# Reshaping a nanobody against a glyoxalase-family protein

Our target was a glyoxalase/bleomycin resistance protein/dioxygenase from Alphaproteobacteria: MPIQKLDHVNVRTTDLDTMIGFCERILGLKKGRRPGFDFPGAWMYAGDQAIVHLVGASEKLAEYRPDQQLEHYALSATGLADFLAHLRAEKVAYYCRVLPDFGIRQVNIFDPDGNHLHIDFPADEEADLSDYDGAS

Our starting binder was this nanobody: QVQLVESGGGLVQAGGSLRLSCAASRSIASFYRMGWYRQAPGKQRELVADILKDGSTGYADSVKGRFTIARDNAKNTAYLQMNSLKPEDTAVYYCNAIKIRRGFVFLWGQGTQVTVSS

This is the structural model for those sequences.
């Protein structure tokens, strides 16, 4: 009985509309079909897969900490240079990492709730990997 | 306000070694990432090496195996050990750090010149 993939992450948020907007505008995910739960939420799709499940919450439980047990999640993508240009146009801060032994280049960002995620791109995609602080 | 100050740059012959230091004016124990960038005249600034708080390191292909990044929290300093230097390594080297306080806080040093003569 082999594990096939990570199916989804579940993320609680006190501002569901802002997080939906981030998933759509920044990550290119689409809000889609969701079971009829009796609590607020949204399922965000990459193609036919709801990979991010957002759940509305009345109170923020914790602020981000670098030593928290689940520190980030990661997504795979293509189109590194276009994605970095998009982040700059949207004024989303990021830093990059180069991991040649794993064949990837990482783009690290925070969502509006301060959750850390990174998007992994094939190492053969060339781009300007300079940091961007979101200001310019 | 935290300041980063680089030192250890200079002129060295090809095949030689230098050790760059990046001293912080406050504790680096909470710094999420420290790293080194370099910029040669007429070229884009490039990421050379980084080290995360958990000790994970990354290196550009052009320096892997020759350069080693380390951090010493007790001395509030990051180091870049540069061995087997080549003329192509000639650049201004910038120390960088990231703190996380409701998002990224980026810190930059003023840079230190490294010149590798053939």
């Amino acid at each position: 009985m082999p594990i096939q993939k990570l199916d989804h992450v579940n993320v609680r948020t006190t501002d569901l509309d802002t997080m939906i907007g981030f998933c759509e505008r920044i990550l290119g995910l689409k809000k889609g079909r969701r079971p009829g739960f009796d609590f607020p939420g949204a399922w965000m799709y990459a193609g036919d897969q709801a990979i991010v499940h957002l759940v509305g919450a009345s109170e923020k439980l914790a602020e981000y900490r670098p030593d928290q047990q689940l520190e980030h999640y990661a997504l795979s993508a293509t189109g590194l240079a276009d994605f970095l240009a998009h982040l700059r146009a949207e004024k989303v801060a990021y830093y990059c990492r180069v991991l040649p032994d794993f064949g990837i280049r990482q783009v690290n960002i925070f969502d509006p709730d301060g959750n850390h995620l990174h998007i992994d791109f094939p190492a053969d995609e060339e781009a300007d990997l300079s940091d961007y602080d979101g200001a310019s | 306000q935290v300041q980063l100050v680089e030192s250890g740059g200079g002129l060295v012959q090809a095949g030689g070694s230098l050790r760059l230091s990046c001293a912080a004016s406050r504790s680096i124990a909470s710094f999420y990432r420290m790293g080194w960038y370099r910029q040669a005249p007429g070229k884009q600034r490039e990421l050379v090496a980084d080290i995360l708080k958990d000790g994970s390191t990354g290196y550009a292909d052009s320096v892997k195996g020759r350069f080693t990044i380390a951090r010493d929290n007790a001395k509030n300093t990051a180091y870049l050990q540069m061995n087997s230097l080549k003329p192509e390594d000639t650049a201004v080297y910038y120390c960088n750090a990231i703190k996380i306080r409701r998002g990224f806080v980026f810190l930059w040093g003023q840079g230190t010149q490294v010149t590798v003569s053939s």

Let's begin with the site, numbering each chain sequentially rather than by an antibody scheme. A target strand presented Y95 to binder Y32, R33 and I98, and R97 to binder D50, L52 and S56. In the binder's CDR3, F104 lay against target A93 and F110, and F106 along target D131 to D133.

Every structure here, and every gain, loss or tie, was computed rather than measured. Each step started from the incumbent, the best design so far.

## Y to H at position 32

Introduced into the starting design, Y to H at position 32 produced a predicted gain in binding. The smaller CDR1 ring kept its packing and hydrogen bond with target Y95 but released target H116. Elsewhere, binder L47 met target R97, and binder Y59 paired backbones with target V98, so the nanobody may have seated better. This became the incumbent.

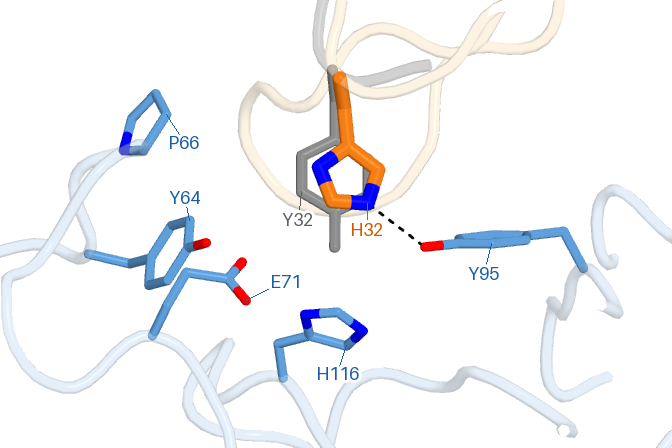
Y to H at position 32, with the old side chain gray, the new one orange, and target residues including Y95 and H116 blue. The close-ups each come from a single predicted structure, whose polar contacts are dashed; a bond that most other predictions lack is treated as absent in the text.

## D to M at position 50

For D to M at position 50, binding was expected to fall sharply. This CDR2 aspartate had formed a salt bridge with target R97, which uncharged methionine cannot do. No reliable pose emerged, and D50 stayed.

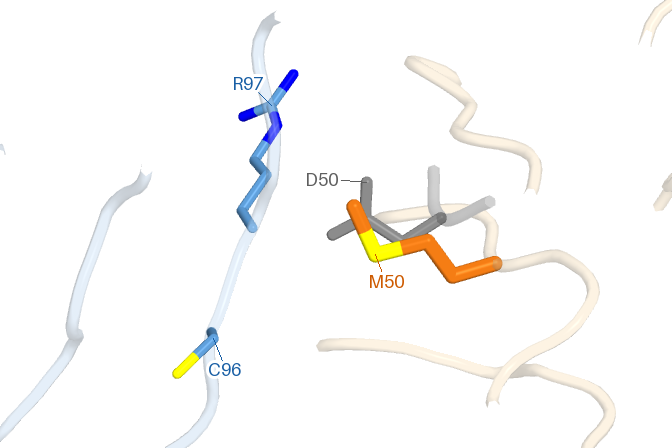
D to M at position 50, beside target C96 and R97.

## F to Y at position 106

After F to Y at position 106, the binder showed a loss in predicted affinity. The CDR3 tyrosine hydrogen-bonded to the backbone of target Y94 and Y132, but stopped packing against target D131 and Y132. The new bonds apparently did not repay that loss.

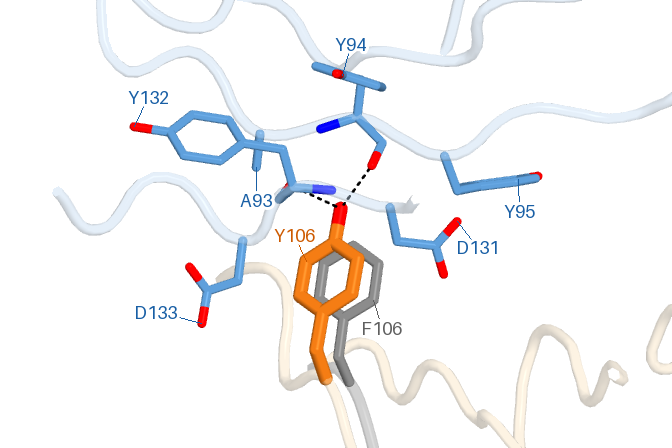
F to Y at position 106, near target Y94 and D131 to D133.

## K to N at position 53, Y to I at 59, R to D at 102, F to I at 104

The computed verdict on these substitutions was roughly neutral, so the incumbent stood. Salt bridges to target D67 and E63 disappeared, and binder D102 faced E63 with a like charge. Binder I104 covered less of the target, while I59 added packing against target P100. Gains and losses may have cancelled.

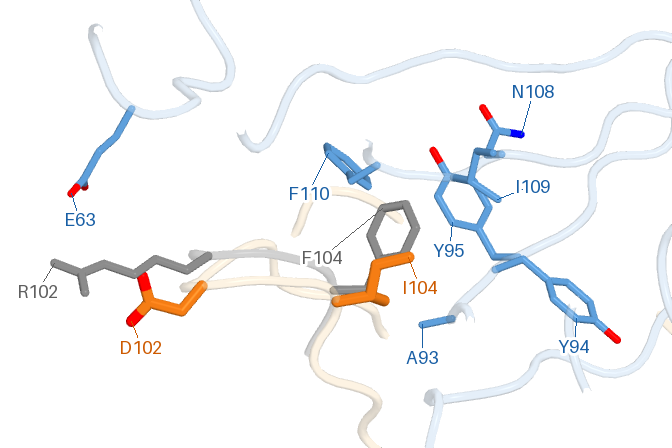
F to I at position 104 and R to D at 102, with target E63, A93 and F110.

## H to Q at position 32, R to L at 102, F to Y at 104, F to Q at 106

Predicted engagement of the target by this variant waned steeply. The binder gave up rings that had rested on target Y95 and Y132, plus the charge paired with target E63. Without a dependable pose, no single substitution could be blamed.

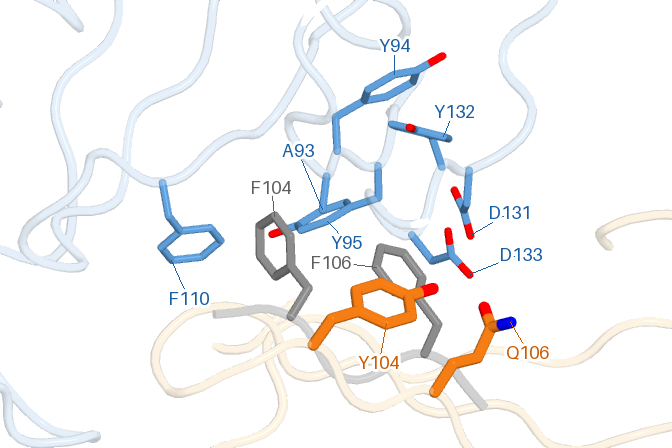
F to Y at position 104 and F to Q at 106, with target Y95, F110 and Y132.

## F to W at position 106

Introduced into the incumbent, F to W at position 106 produced a large predicted loss in binding. Tryptophan still touched target D131 and D133 but missed Y132, and binder R33 lost its hydrogen bond to the backbone of target C96. As with tyrosine, a larger side chain seemed to fit less well.

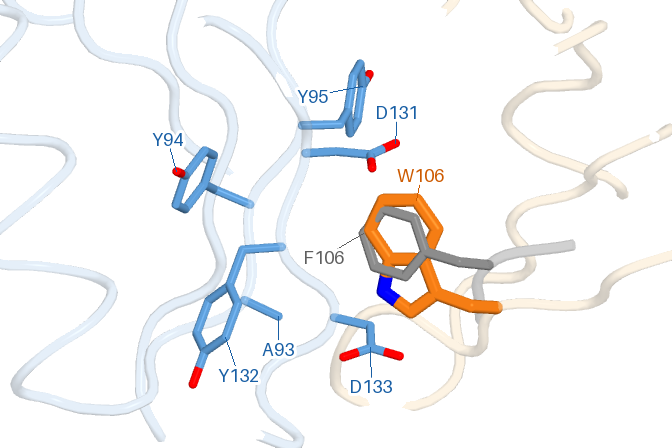
F to W at position 106, beside target D131, Y132 and D133.

## F to M at position 104

For F to M at position 104, the model expected binding to rise. Methionine kept this CDR3 position against target A93, Y94, Y95 and F110 while leaving N108 and I109. A flexible, nonpolar chain may suit that patch, although the contacts alone did not explain the gain. The incumbent now carried H32 and M104.

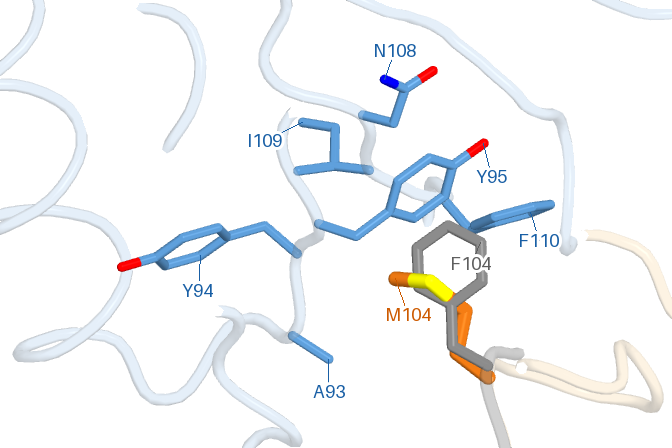
F to M at position 104, among target A93 to Y95 and N108 to F110.

## H to L at position 32, D to R at 50, L to S at 52, F to S at 106

After these substitutions, predicted affinity dropped far below the incumbent's, and the binder could not be placed with confidence. A positive charge replaced the acidic partner of target R97, and side chains that had covered target R97 and Y132 shrank to serine. Any of these could have hurt.

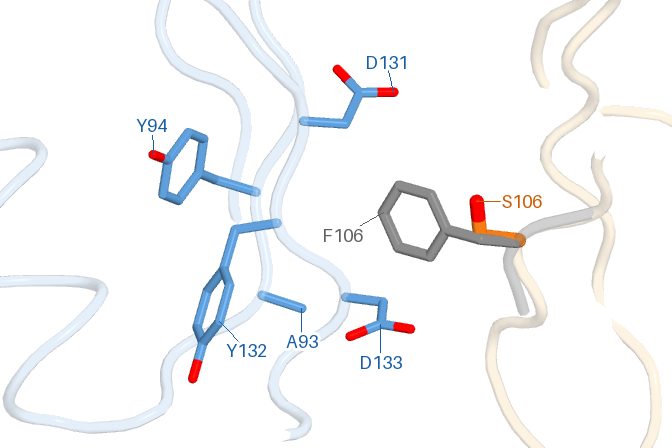
F to S at position 106, overlaid on the earlier pose near target D131 to D133.

## D to K at position 50

D to K at position 50 was computed to be strongly destabilizing for binding. The salt bridge to target R97 vanished, the pose shifted, and lysine bonded to the backbone of target C96. Binder R33 lost its hold on target Y95 and C96. Charge reversal probably unsettled this region.

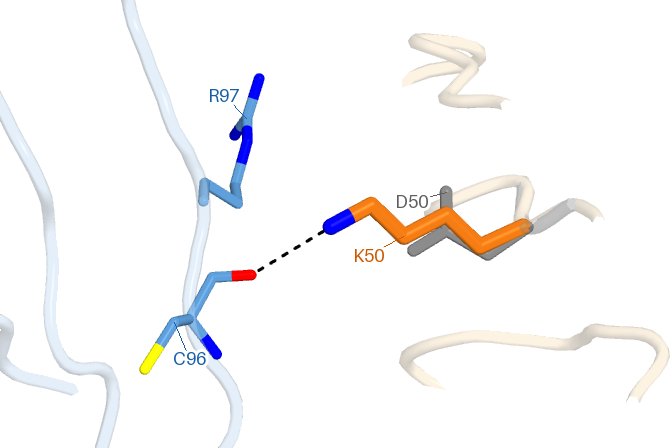
D to K at position 50 near target C96 and R97, with the old binder overlaid on the new pose.

## H to Y at position 32, S to D at 56, I to K at 100, M to F at 104

Modelled engagement by this variant waned greatly. Binder D56 and K100 made salt bridges with target R97 and E71, respectively, but hydrogen bonds to target V98 and S130 disappeared. Both earlier improvements were also reversed, which plausibly contributed.

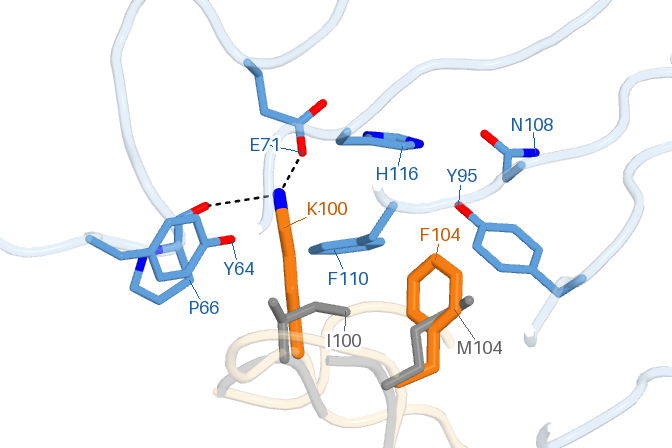
M to F at position 104 and I to K at 100, with target P66, E71 and F110.

## H to F at position 32, D to G at 50, S to T at 56, Y to F at 59

Introduced together, these substitutions produced a large predicted loss and no trustworthy pose. Binder F32 lacked a polar group for target Y95, and G50 lacked a charge for target R97. The latter echoed the earlier losses at position 50, though it was not isolated here.

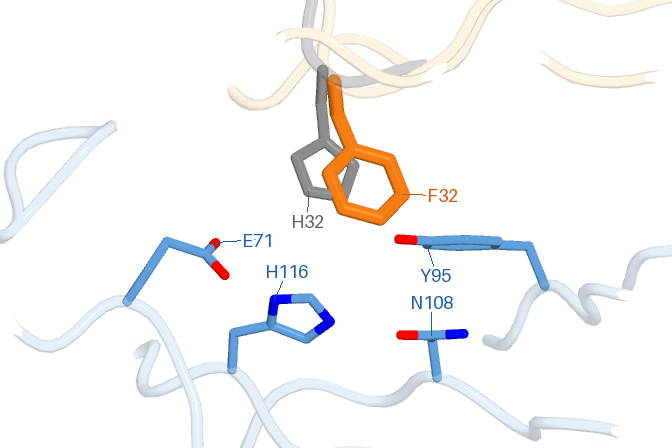
H to F at position 32, overlaid on the earlier pose near target Y95 and H116.

## K to N at position 53, I to L at 100, R to K at 101, M to F at 104

For this combination, binding was expected to fall a long way. Binder N53 lost the salt bridge to target D67, L100 kept the same partners, and position 101 remained without steady contact. Undoing M104 probably cost something, but the contacts did not explain so large a drop.

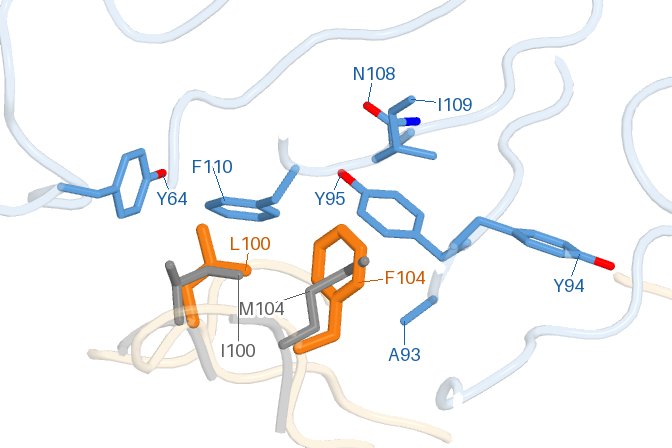
M to F at position 104 and I to L at 100, with target Y64, Y95 and F110.

## L to G at position 52

After L to G at position 52, the binder showed a severe loss in predicted affinity, with no convincing pose. Leucine had leaned against target R97. Glycine removed that surface and may also have loosened CDR2.

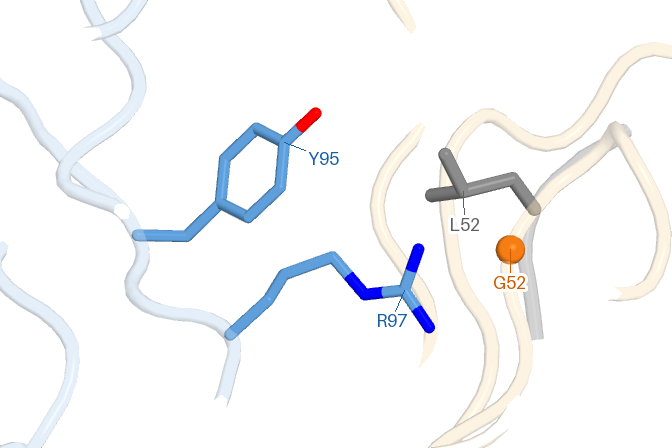
L to G at position 52, beside target Y95 and R97.

## S to D at position 56, I to V at 98, I to F at 100, M to L at 104

The computed verdict here was strongly destabilizing. Binder D56 paired with target R97, V98 still met target Y95, and F100 additionally reached target G114. However, binder L104 lost target Y94 and Y95, and position 56 lost its backbone hydrogen bond. Either loss might have mattered.

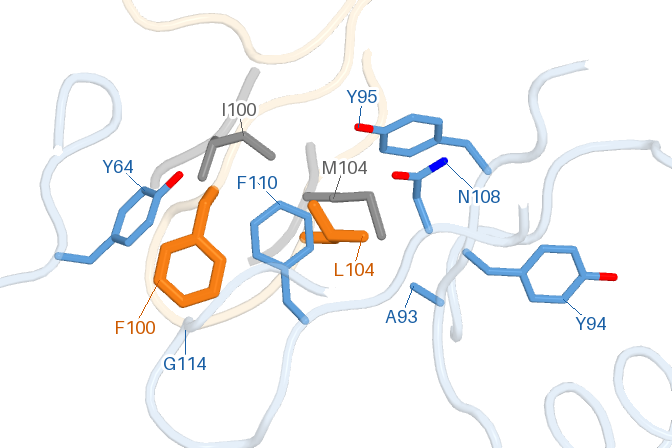
M to L at position 104 and I to F at 100, with target Y95, F110 and G114.

## R to P at position 33

With R to P at position 33, predicted engagement waned drastically, leaving no credible pose. This CDR1 arginine had packed against target Y95, bonded to the C96 backbone and paired with D131. Proline offers neither the reach nor the charge, and could also distort the backbone.

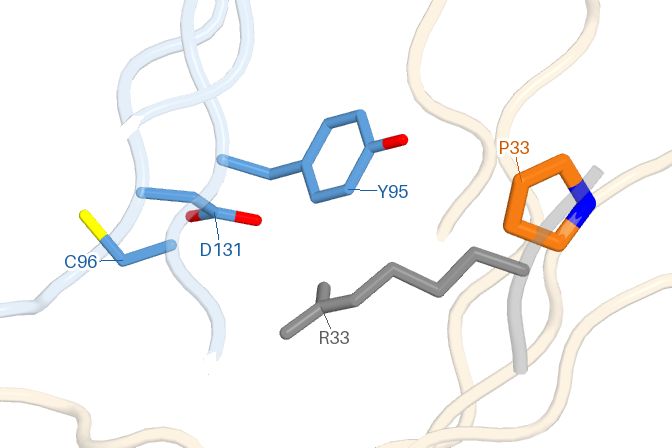
R to P at position 33, near target Y95, C96 and D131.

## L to I at position 52, S to D at 56, Y to S at 59, I to V at 100

Introduced into the incumbent, these substitutions produced a predicted gain in binding, and all were carried forward. Binder D56 added a salt bridge to target R97, this time keeping its backbone hydrogen bond. Binder I52 and S59 preserved their predecessors' contacts. V100 traded target Y64 for P66, while binder R101 and R102 picked up Y64. No substitution could take sole credit.

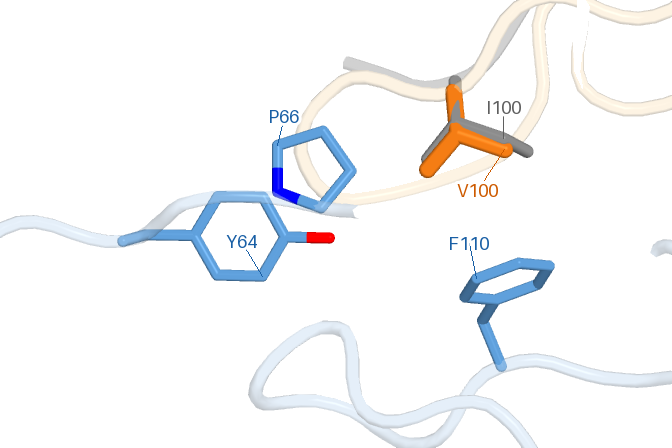
I to V at position 100, among target Y64, P66 and F110.

## D to E at position 50, I to V at 52, S to G at 59, N to L at 96

For this set, binding was expected to fall heavily. Binder E50 and V52 still met target R97, and position 96 still only grazed target D131. But G59 lost the backbone pairing with target V98, and hydrogen bonds to target C96 and S130 went too. Preserving charge was apparently insufficient.

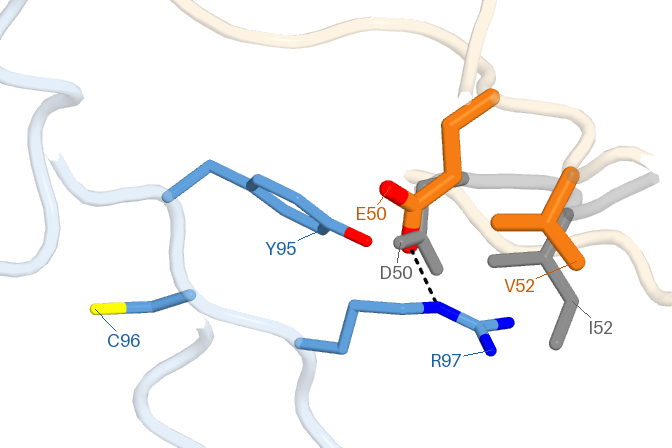
D to E at position 50 and I to V at 52, beside target Y95, C96 and R97.

## What this target wants

The best design carried H32, I52, D56, S59, V100 and M104. Its interface was modelled confidently, and it was predicted to bind far better than the start: QVQLVESGGGLVQAGGSLRLSCAASRSIASFHRMGWYRQAPGKQRELVADIIKDGDTGSADSVKGRFTIARDNAKNTAYLQMNSLKPEDTAVYYCNAIKVRRGMVFLWGQGTQVTVSS

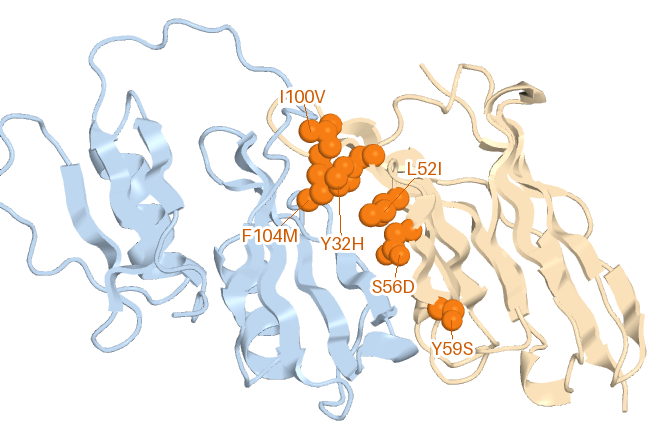
The final complex, with the target pale blue, the binder pale orange and substituted side chains as orange spheres.

So what should we take away? The predictions favored surrounding target R97 with aspartate at binder position 50 and a branched hydrophobe at 52. Another aspartate at 56 accompanied a gain only when its backbone hydrogen bond survived. Binder position 59 paired with target V98 through its backbone, using tyrosine, isoleucine or serine alike.

Around target Y95, they favored binder H32 and R33. In CDR3, they favored a modest hydrophobe at 100 and methionine at 104 against target F110, and phenylalanine at 106 along target Y132.

They argued against removing or reversing the binder's charge at 50, glycine at 52, proline at 33, and larger aromatics at 106. Above all, new contacts did not guarantee better predicted binding when existing packing and backbone hydrogen bonds were lost.